A lysine stands on a helix of the target, a bacterial TNase-like domain-containing protein, offering both a positive charge and a long hydrocarbon stem. To one side of it lies a loop with accessible backbone groups, and to the other a largely nonpolar helical surface. The binder that addresses this site is a nanobody (VHH) of 113 residues.

Target sequence: MLLELLLVISVIDGDTVKVLDKNNKQITVRLASIDAPERKQPFGTKSKRMLANLIGNKRVDLDCPKKDRYQRQICTITLNGVDINLKMVAKGGAWVYRQYYSGVNYIAVENFAKKNKIGLWHTSEYAAVPPWKWRKNKKNR

Starting binder sequence: EVQLVESGGGVVQPGGSLRLSCVASRIEGFFFYWAWYRQTPGNQRDWLATITFFGTRGYADSVKGRFTVSRDNAKNTVYLQMNSLRPEDTALYYCRDGFFDYWGQGTLVTVSS

Predicted starting complex, target first:
């Protein structure tokens, strides 16, 4: 798949953005391998703001080997040689999503963020419930 | 906290070479991304090169083939080897932590014709 620099026009949450393609059509991009706090989950607004500060209104490189069942592009985003998905993990803005990630590098970076209490790892309140569990808990009140 | 210190800048003739160093103090072992930038007066800092802890390297088109980034993890040091230098490479060169966005103070490179 030939990927070019595409403009990030909005940041929806800490793992979802919209970009413009060459035809000025909007594409919804889900950041691969990570799961950010939901919008109403603790740290959710901070996670969104973090991603917006990193890539909002910038042209980024996308590597998008898959689409999900909702037709979102599942991508690794790179800016100036830096994996932004991984940067979100390093800054404590998202969990590694183990269901979809089987490598070692993201885990090592997540462990670094946990050890150093970075971002969402700063307090136990933010870290208590990962997003996949938060989504289930709000249904089971 | 991280402190980044660049060195190796100086004056060189066109076509010459320089090797810049950036030493990190006070961090154990996890500089996942290191980057080099440069800045000319009145302009924003331009990205040049990135090296990851895992060995992957990236370069801006303007320096590809002339500049090489490398790292020595035992010394917490990253290098920028600059070959075939041109007058337009004259700039203040900065080292940057790619994840936590710390900057060094810069080292000046002058390529005089």
């Amino acid at each position: 798949m030939l990927l070019e620099l595409l403009l990030v026009i909005s940041v929806i949450d800490g793992d979802t953005v919209k970009v413009l393609d060459k035809n000025n059509k909007q594409i919804t991009v889900r950041l691969a391998s990570i799961d950010a706090p939901e919008r109403k989950q603790p740290f959710g607004t901070k996670s969104k703001r973090m991603l917006a500060n990193l890539i909002g209104n910038k042209r980024v490189d996308l590597d998008c080997p898959k689409k999900d069942r909702y037709q979102r592009q599942i991508c690794t985003i790179t800016l100036n040689g830096v994996d932004i998905n991984l940067k979100m993990v390093a800054k404590g803005g998202a969990w590694v999503y183990r269901q979809y990630y089987s490598g070692v590098n993201y885990i090592a970076v997540e462990n670094f963020a946990k050890k150093n209490k970075i971002g969402l790892w700063h307090t136990s309140e933010y870290a208590a419930v990962p997003p996949w569990k938060w989504r289930k808990n709000k249904k089971n009140r | 906290e991280v402190q980044l210190v660049e060195s190796g800048g100086g004056v060189v003739q066109p076509g010459g070479s320089l090797r810049l160093s950036c030493v990190a103090s006070r961090i154990e072992g996890f500089f996942f991304y290191w980057a080099w930038y440069r800045q000319t007066p009145g302009n924003q800092r331009d990205w040049l090169a990135t090296i990851t802890f895992f060995g992957t390297r990236g370069y801006a088109d303007s320096v590809k083939g002339r500049f090489t980034v490398s790292r020595d993890n035992a010394k917490n040091t990253v290098y920028l080897q600059m070959n075939s230098l041109r007058p337009e490479d004259t700039a203040l060169y900065y080292c940057r932590d790619g994840f936590f966005d710390y900057w060094g103070q810069g080292t000046l490179v002058t390529v005089s014709s």

All structures and binding outcomes described here are computational predictions, and none comes from an assay. Residues are numbered sequentially along each chain, not by an antibody scheme.

In the starting complex, that lysine, Lys87, forms a salt bridge with binder Asp101 and a hydrogen bond with the backbone of binder Gly98. The binder's Phe30, Phe32, Phe99 and Phe100 lie against the helices, while its Tyr33, Trp47 and Thr50 meet the target loop from Asn80 to Asp83. Each design is made from the template, meaning the best design so far.

## Design 1: F99Y

For this binder, F99Y is predicted to hinder binding. Phe99, in CDR3, rests against target Val82, Leu86, Lys87 and Ala90. Tyrosine keeps only Ala90 of these, adding a backbone hydrogen bond to target Lys91, and binder Phe32 loses target Phe112. The added hydroxyl probably fits poorly in this nonpolar space. The starting binder remains the template.

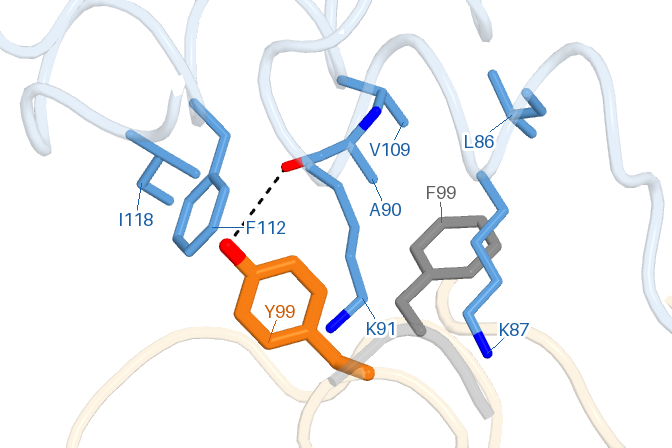
F99Y, with the old side chain in gray, the new one in orange, and target residues including Leu86, Lys87, Ala90 and Lys91 in blue. Throughout, dashed lines are the polar contacts of just the one model drawn; the text counts only contacts that most of the models share.

## Design 2: F99D and D101R

Bearing F99D and D101R, the binder is expected to bind much less strongly. The mutations remove the ring at position 99 and the carboxylate that pairs with target Lys87. No reliable pose emerges, so the new contacts are unknown. An acid on a nonpolar surface and an arginine near a lysine could both be costly, but their effects cannot be separated. Neither is kept.

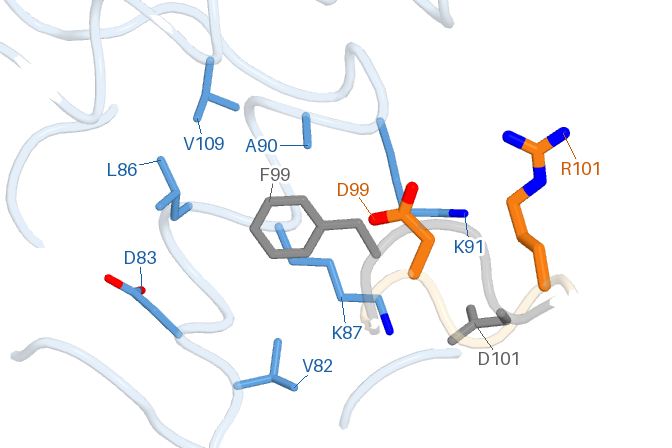
F99D and D101R, laid onto the template's pose, near target Val82, Leu86, Lys87, Ala90 and Lys91.

## Design 3: F99L

Within the binder, F99L greatly increases predicted affinity. Leucine retains the phenylalanine's contacts with target Leu86, Lys87 and Ala90, and exchanges Val82 for Val109. Nearby, binder Phe32 gains target Ala108, while binder Tyr33 reaches target Leu86 and trades its packing against Gly81 for a hydrogen bond to that residue's backbone. Binder Trp47 and Thr50 lose their hydrogen bonds to target Asn80.

The smaller, branched side chain appears to fit between the helices and let its neighbors settle. This design becomes the template.

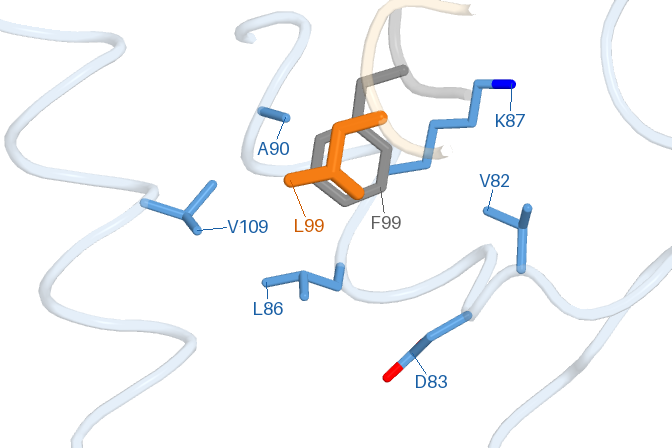
F99L among target Val82, Leu86, Lys87, Ala90 and Val109.

## Design 4: F32L and G98E

Were the binder to take on F32L and G98E, the computed result would be a large loss of binding. Phe32, in CDR1, covers target Ala108, Val109 and Phe112, whereas leucine reaches only Asn105. Glu98 keeps the backbone hydrogen bond to target Lys87 and adds contact with Val82, but the pose moves and binder Tyr33 loses its hydrogen bonds to the target loop. Either mutation could contribute, and both are discarded.

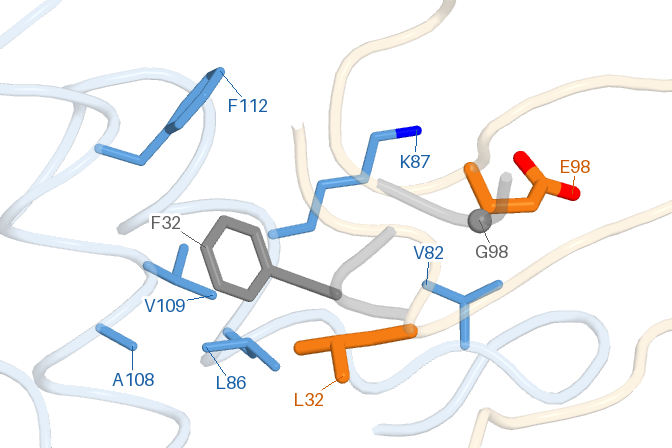
F32L and G98E, with target Val82, Lys87, Ala108, Val109 and Phe112.

## Design 5: G98E

Carrying G98E alone, the binder is predicted to bind worse than the template. The backbone bond to target Lys87 survives, and binder Asp101 gains a salt bridge to target Lys91. However, the binder shifts, taking its Phe32 off target Ala108 and Phe112 and breaking the bond from its Tyr33 to target Gly81. Glutamate is thus unfavorable by itself, and the larger loss in design 4 suggests that F32L adds a cost of its own. Gly98 stays.

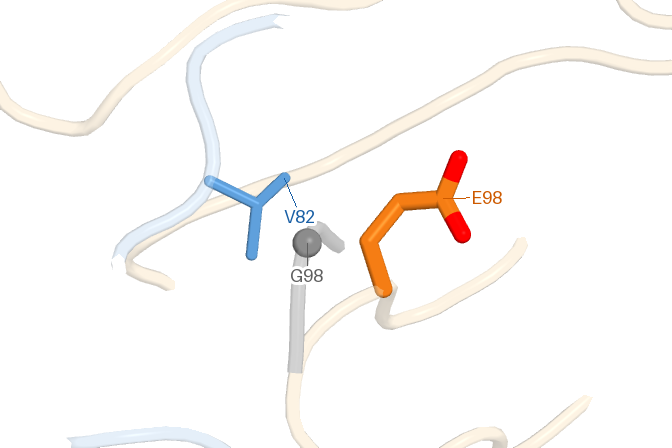
G98E beside target Val82.

## Design 6: G98W

Given G98W, binding is expected to be greatly diminished. Tryptophan preserves glycine's backbone bond and adds packing against target Val82 and Lys87. Yet the pose is again displaced, with the same losses at binder Phe32 and Tyr33. Since acidic and aromatic side chains cause a similar disturbance, the template's pose probably depends on the small size or backbone freedom of glycine. The template is unchanged.

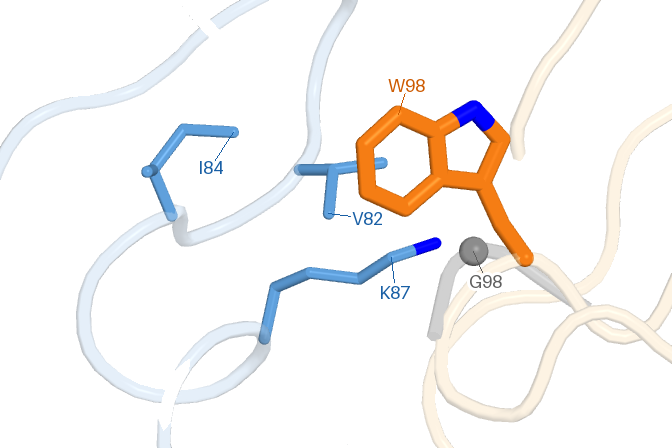
G98W with target Val82, Ile84 and Lys87.

## Design 7: T52M and T56R

For this binder, T52M and T56R together are predicted to help binding. In CDR2, Thr52 both touches target Asn105 and hydrogen-bonds to it, and methionine keeps only the packing. Position 56 merely grazes Asn105 before and after. Binder Phe54 gains a backbone hydrogen bond to Asn105 while losing target Ala108. The loop may sit more favorably around the asparagine, though neither mutation can be credited alone. Both enter the template.

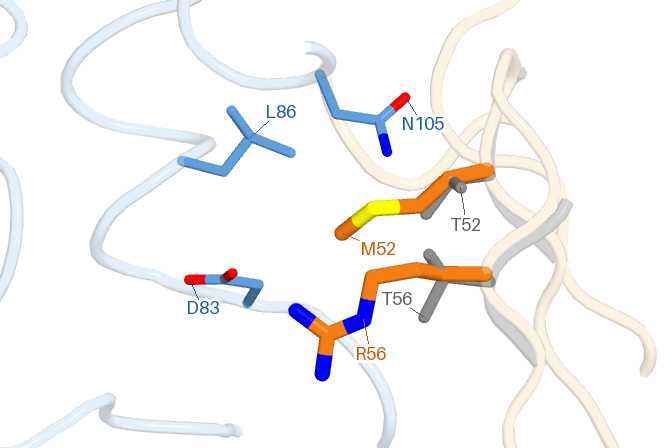
T52M and T56R, with target Asp83, Leu86 and Asn105.

## Design 8: G29N and Y33N

Bearing G29N and Y33N in CDR1, the binder is modelled as binding far less strongly. Tyr33 hydrogen-bonds to the backbone of target Gly81 and Asp83 and lies against Val82, Asp83 and Leu86. The shorter asparagine only brushes Val82 and Asp83. Position 29 loses its faint contact with target Phe112, and the pose changes. The loss of tyrosine's combined polar and nonpolar contacts is a plausible cause, but G29N may share the blame. Neither is carried forward.

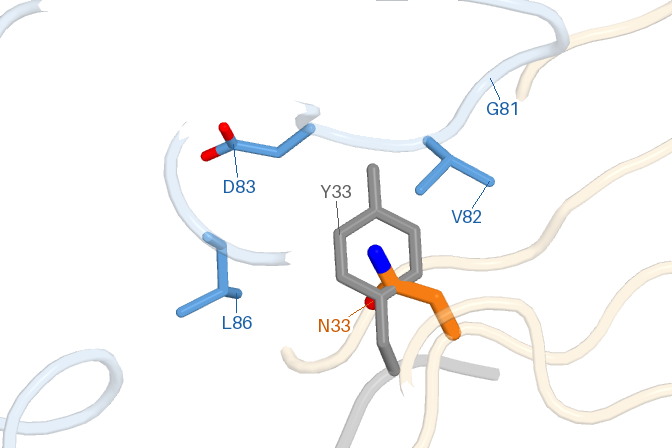
Y33N against target Gly81, Val82, Asp83 and Leu86.

## Design 9: T50I and R96K

Within the binder, T50I and R96K sharply decrease computed affinity. In CDR2, Thr50 lightly touches target Gly81, and isoleucine makes equally faint contact with Asn80 and Val82. In CDR3, Arg96 lies near the like charge of target Lys87, whereas Lys96 has no lasting target contact. Any relief of repulsion seems outweighed by a shift in pose that separates binder Phe32 from target Ala108 and Phe112. Which mutation drives the shift is unresolved, and the template stands.

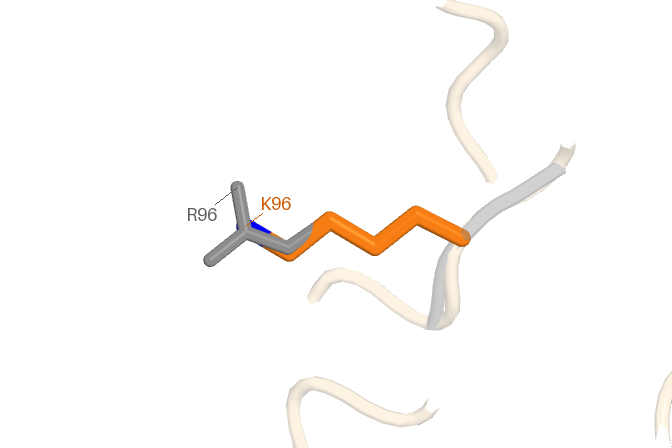
R96K, with the old binder laid onto the new pose and no target residue near enough to draw.

## Design 10: F53Y

Were the binder to take on F53Y, the prediction would be essentially no change in binding. Phe53, in CDR2, skims target Asn105, and Tyr53 forms a backbone hydrogen bond to it. That bond does not use the new hydroxyl, which may explain why the two rings serve about equally. The template retains Phe53.

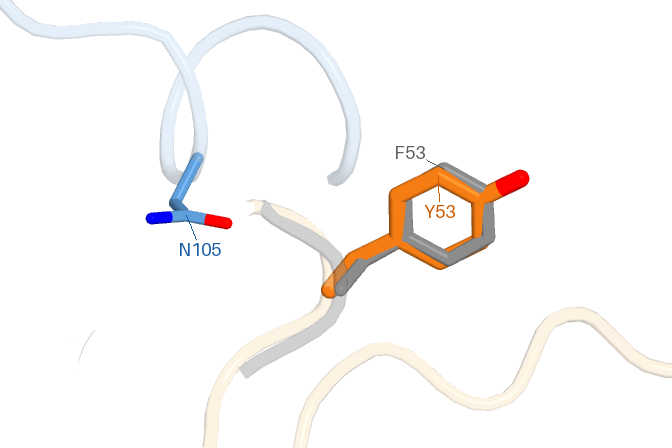
F53Y beside target Asn105.

## Design 11: G98E

Carrying G98E, now alongside Met52 and Arg56, the binder is expected to bind far worse than the template. Glutamate touches target Val82 and maintains the backbone bond to Lys87, but the binder moves. Once more its Phe32 leaves target Ala108 and Phe112, and its Tyr33 loses the bond to target Gly81. The altered CDR2 evidently does not make this mutation tolerable, and glycine is kept.

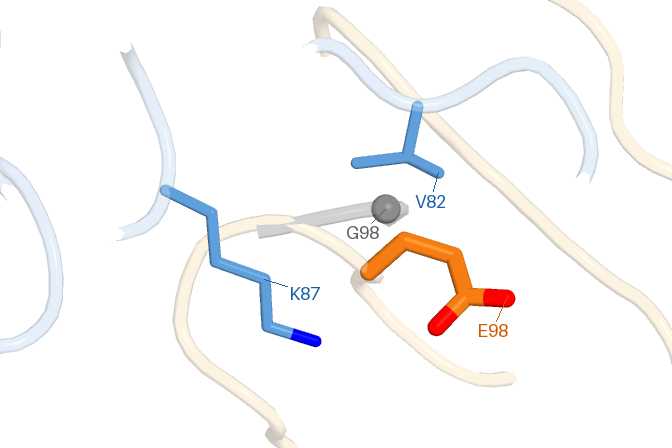
G98E with target Val82 and Lys87.

## Design 12: G29I

Given G29I, predicted binding is greatly diminished. Gly29 only just reaches target Phe112, and isoleucine finds no stable partner. The pose shifts, again at the expense of the packing of binder Phe32 and a hydrogen bond of binder Tyr33. Glycine may permit a CDR1 shape that larger residues disfavor, a reading also consistent with design 8. The mutation is dropped.

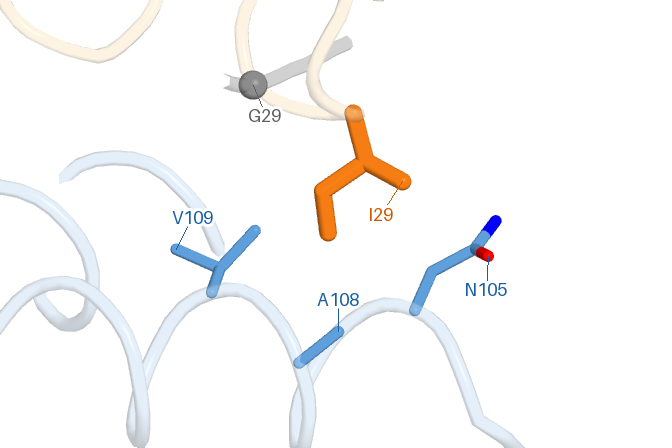
G29I, with the old binder laid onto the new pose, near target Asn105, Ala108 and Val109.

## Design 13: R57T

For this binder, R57T is computed to be about binding-neutral. Neither arginine nor threonine at this CDR2 position makes sustained contact with the target, so the change in length and charge probably has little to act on. Arg57 remains.

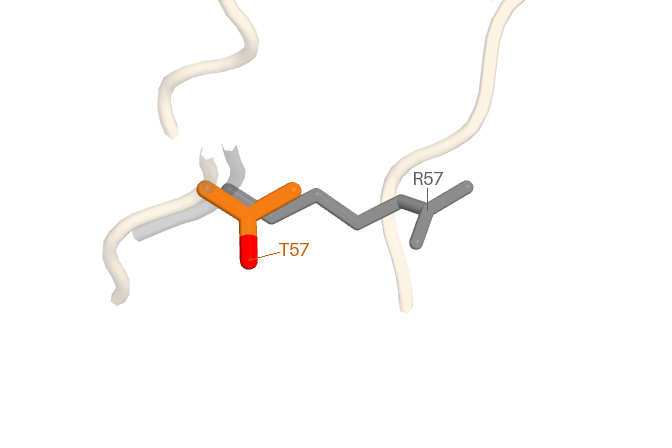
R57T, with no target residue close enough to show.

## Design 14: F100I

Bearing F100I, the binder is predicted to bind much less strongly. Phe100, in CDR3, spans target Ala90, Phe112 and Ile118, and isoleucine holds none of them. A new contact between binder Met52 and target Leu86 does not compensate. Nonpolar character alone seems insufficient here, where the reach and flat face of a ring may be needed. The template keeps Phe100.

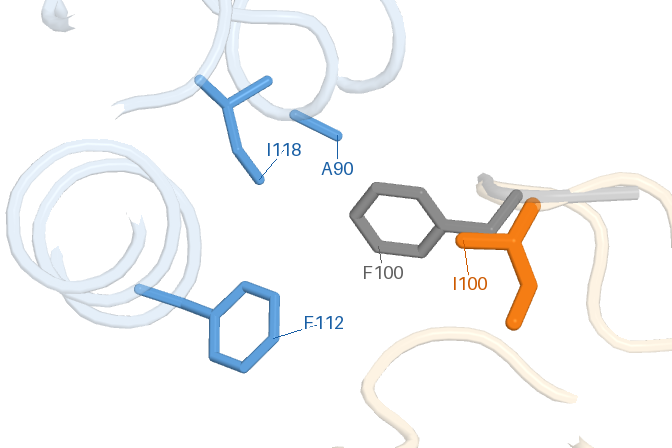
F100I with target Ala90, Phe112 and Ile118.

## Design 15: F31I

Within the binder, F31I increases predicted affinity. Neither residue at this CDR1 position engages the target steadily, so direct contacts do not explain the gain. Elsewhere, binder Met52 reaches target Leu86, and the backbone of binder Phe53 hydrogen-bonds to target Asn105, suggesting an indirect effect on how CDR2 sits. This design becomes the template.

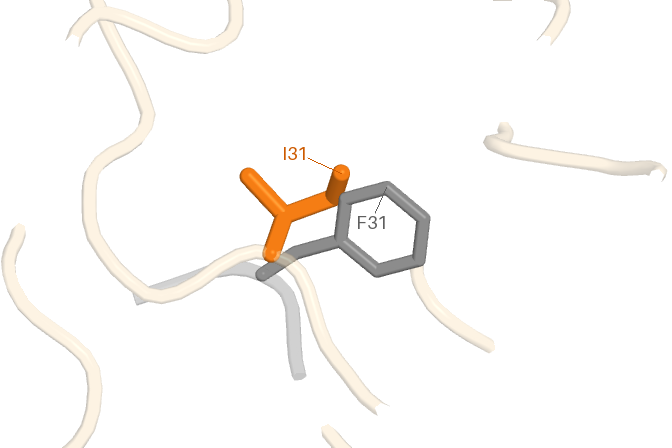
F31I, with no target residue within drawing range.

## Design 16: R96L

Were the binder to take on R96L, the expected result would be a loss of binding. Leucine removes the positive charge near target Lys87 but makes no steady contact itself. Binder Tyr37 loses its packing against target Asn80, and binder Thr50 its hydrogen bond to the backbone of target Gly81. Arginine may support the binder's own structure in a way that leucine, and perhaps the lysine of design 9, cannot. Arg96 is retained.

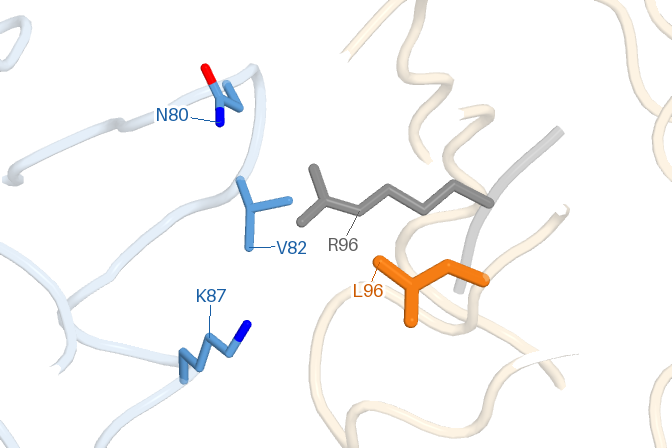
R96L with target Asn80, Val82 and Lys87.

## The final design and what the site favors

The best design overall is design 15, which carries F31I, T52M, T56R and F99L. It is predicted to bind far better than the starting binder, and its interface is modelled with confidence.

Final binder sequence: EVQLVESGGGVVQPGGSLRLSCVASRIEGFIFYWAWYRQTPGNQRDWLATIMFFGRRGYADSVKGRFTVSRDNAKNTVYLQMNSLRPEDTALYYCRDGLFDYWGQGTLVTVSS

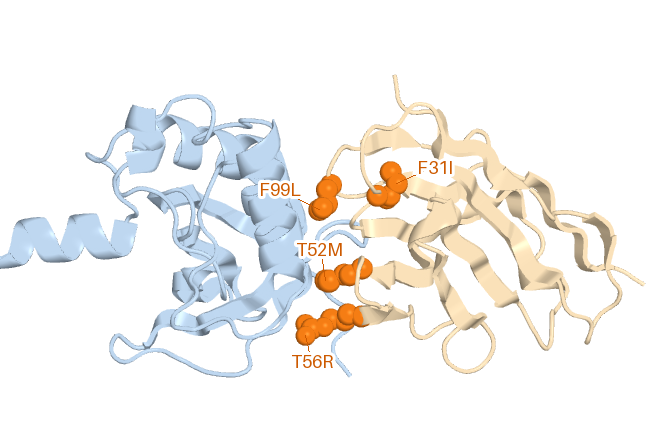
The final complex, with the target in pale blue, the binder in pale orange, and side chains that differ from the start as orange spheres.

On the target's helices, the predictions favor nonpolar side chains matched in shape to each patch. Leucine at binder position 99 suits target Leu86, Lys87, Ala90 and Val109 better than either aromatic residue tried. Phenylalanine is preferred at position 100, against target Ala90, Phe112 and Ile118, and probably at position 32, against target Ala108, Val109 and Phe112.

Around this core, the favored pose has binder Tyr33, Tyr37 and Thr50 hydrogen-bonded to the backbone of the target loop, and the CDR2 backbone bonded to target Asn105. Target Lys87 is held by binder Asp101 and the backbone of Gly98. The binder also benefits from Ile31 and from Met52 and Arg56 as a pair, while F53Y and R57T make little difference.

The predictions argue against polar groups at position 99, against replacing Gly29 or Gly98, and against removing Arg96 merely because it lies near a like charge. Above all, they disfavor new contacts that come at the price of moving binder Phe32 off its helical patch and loosening binder Tyr33 from the target loop.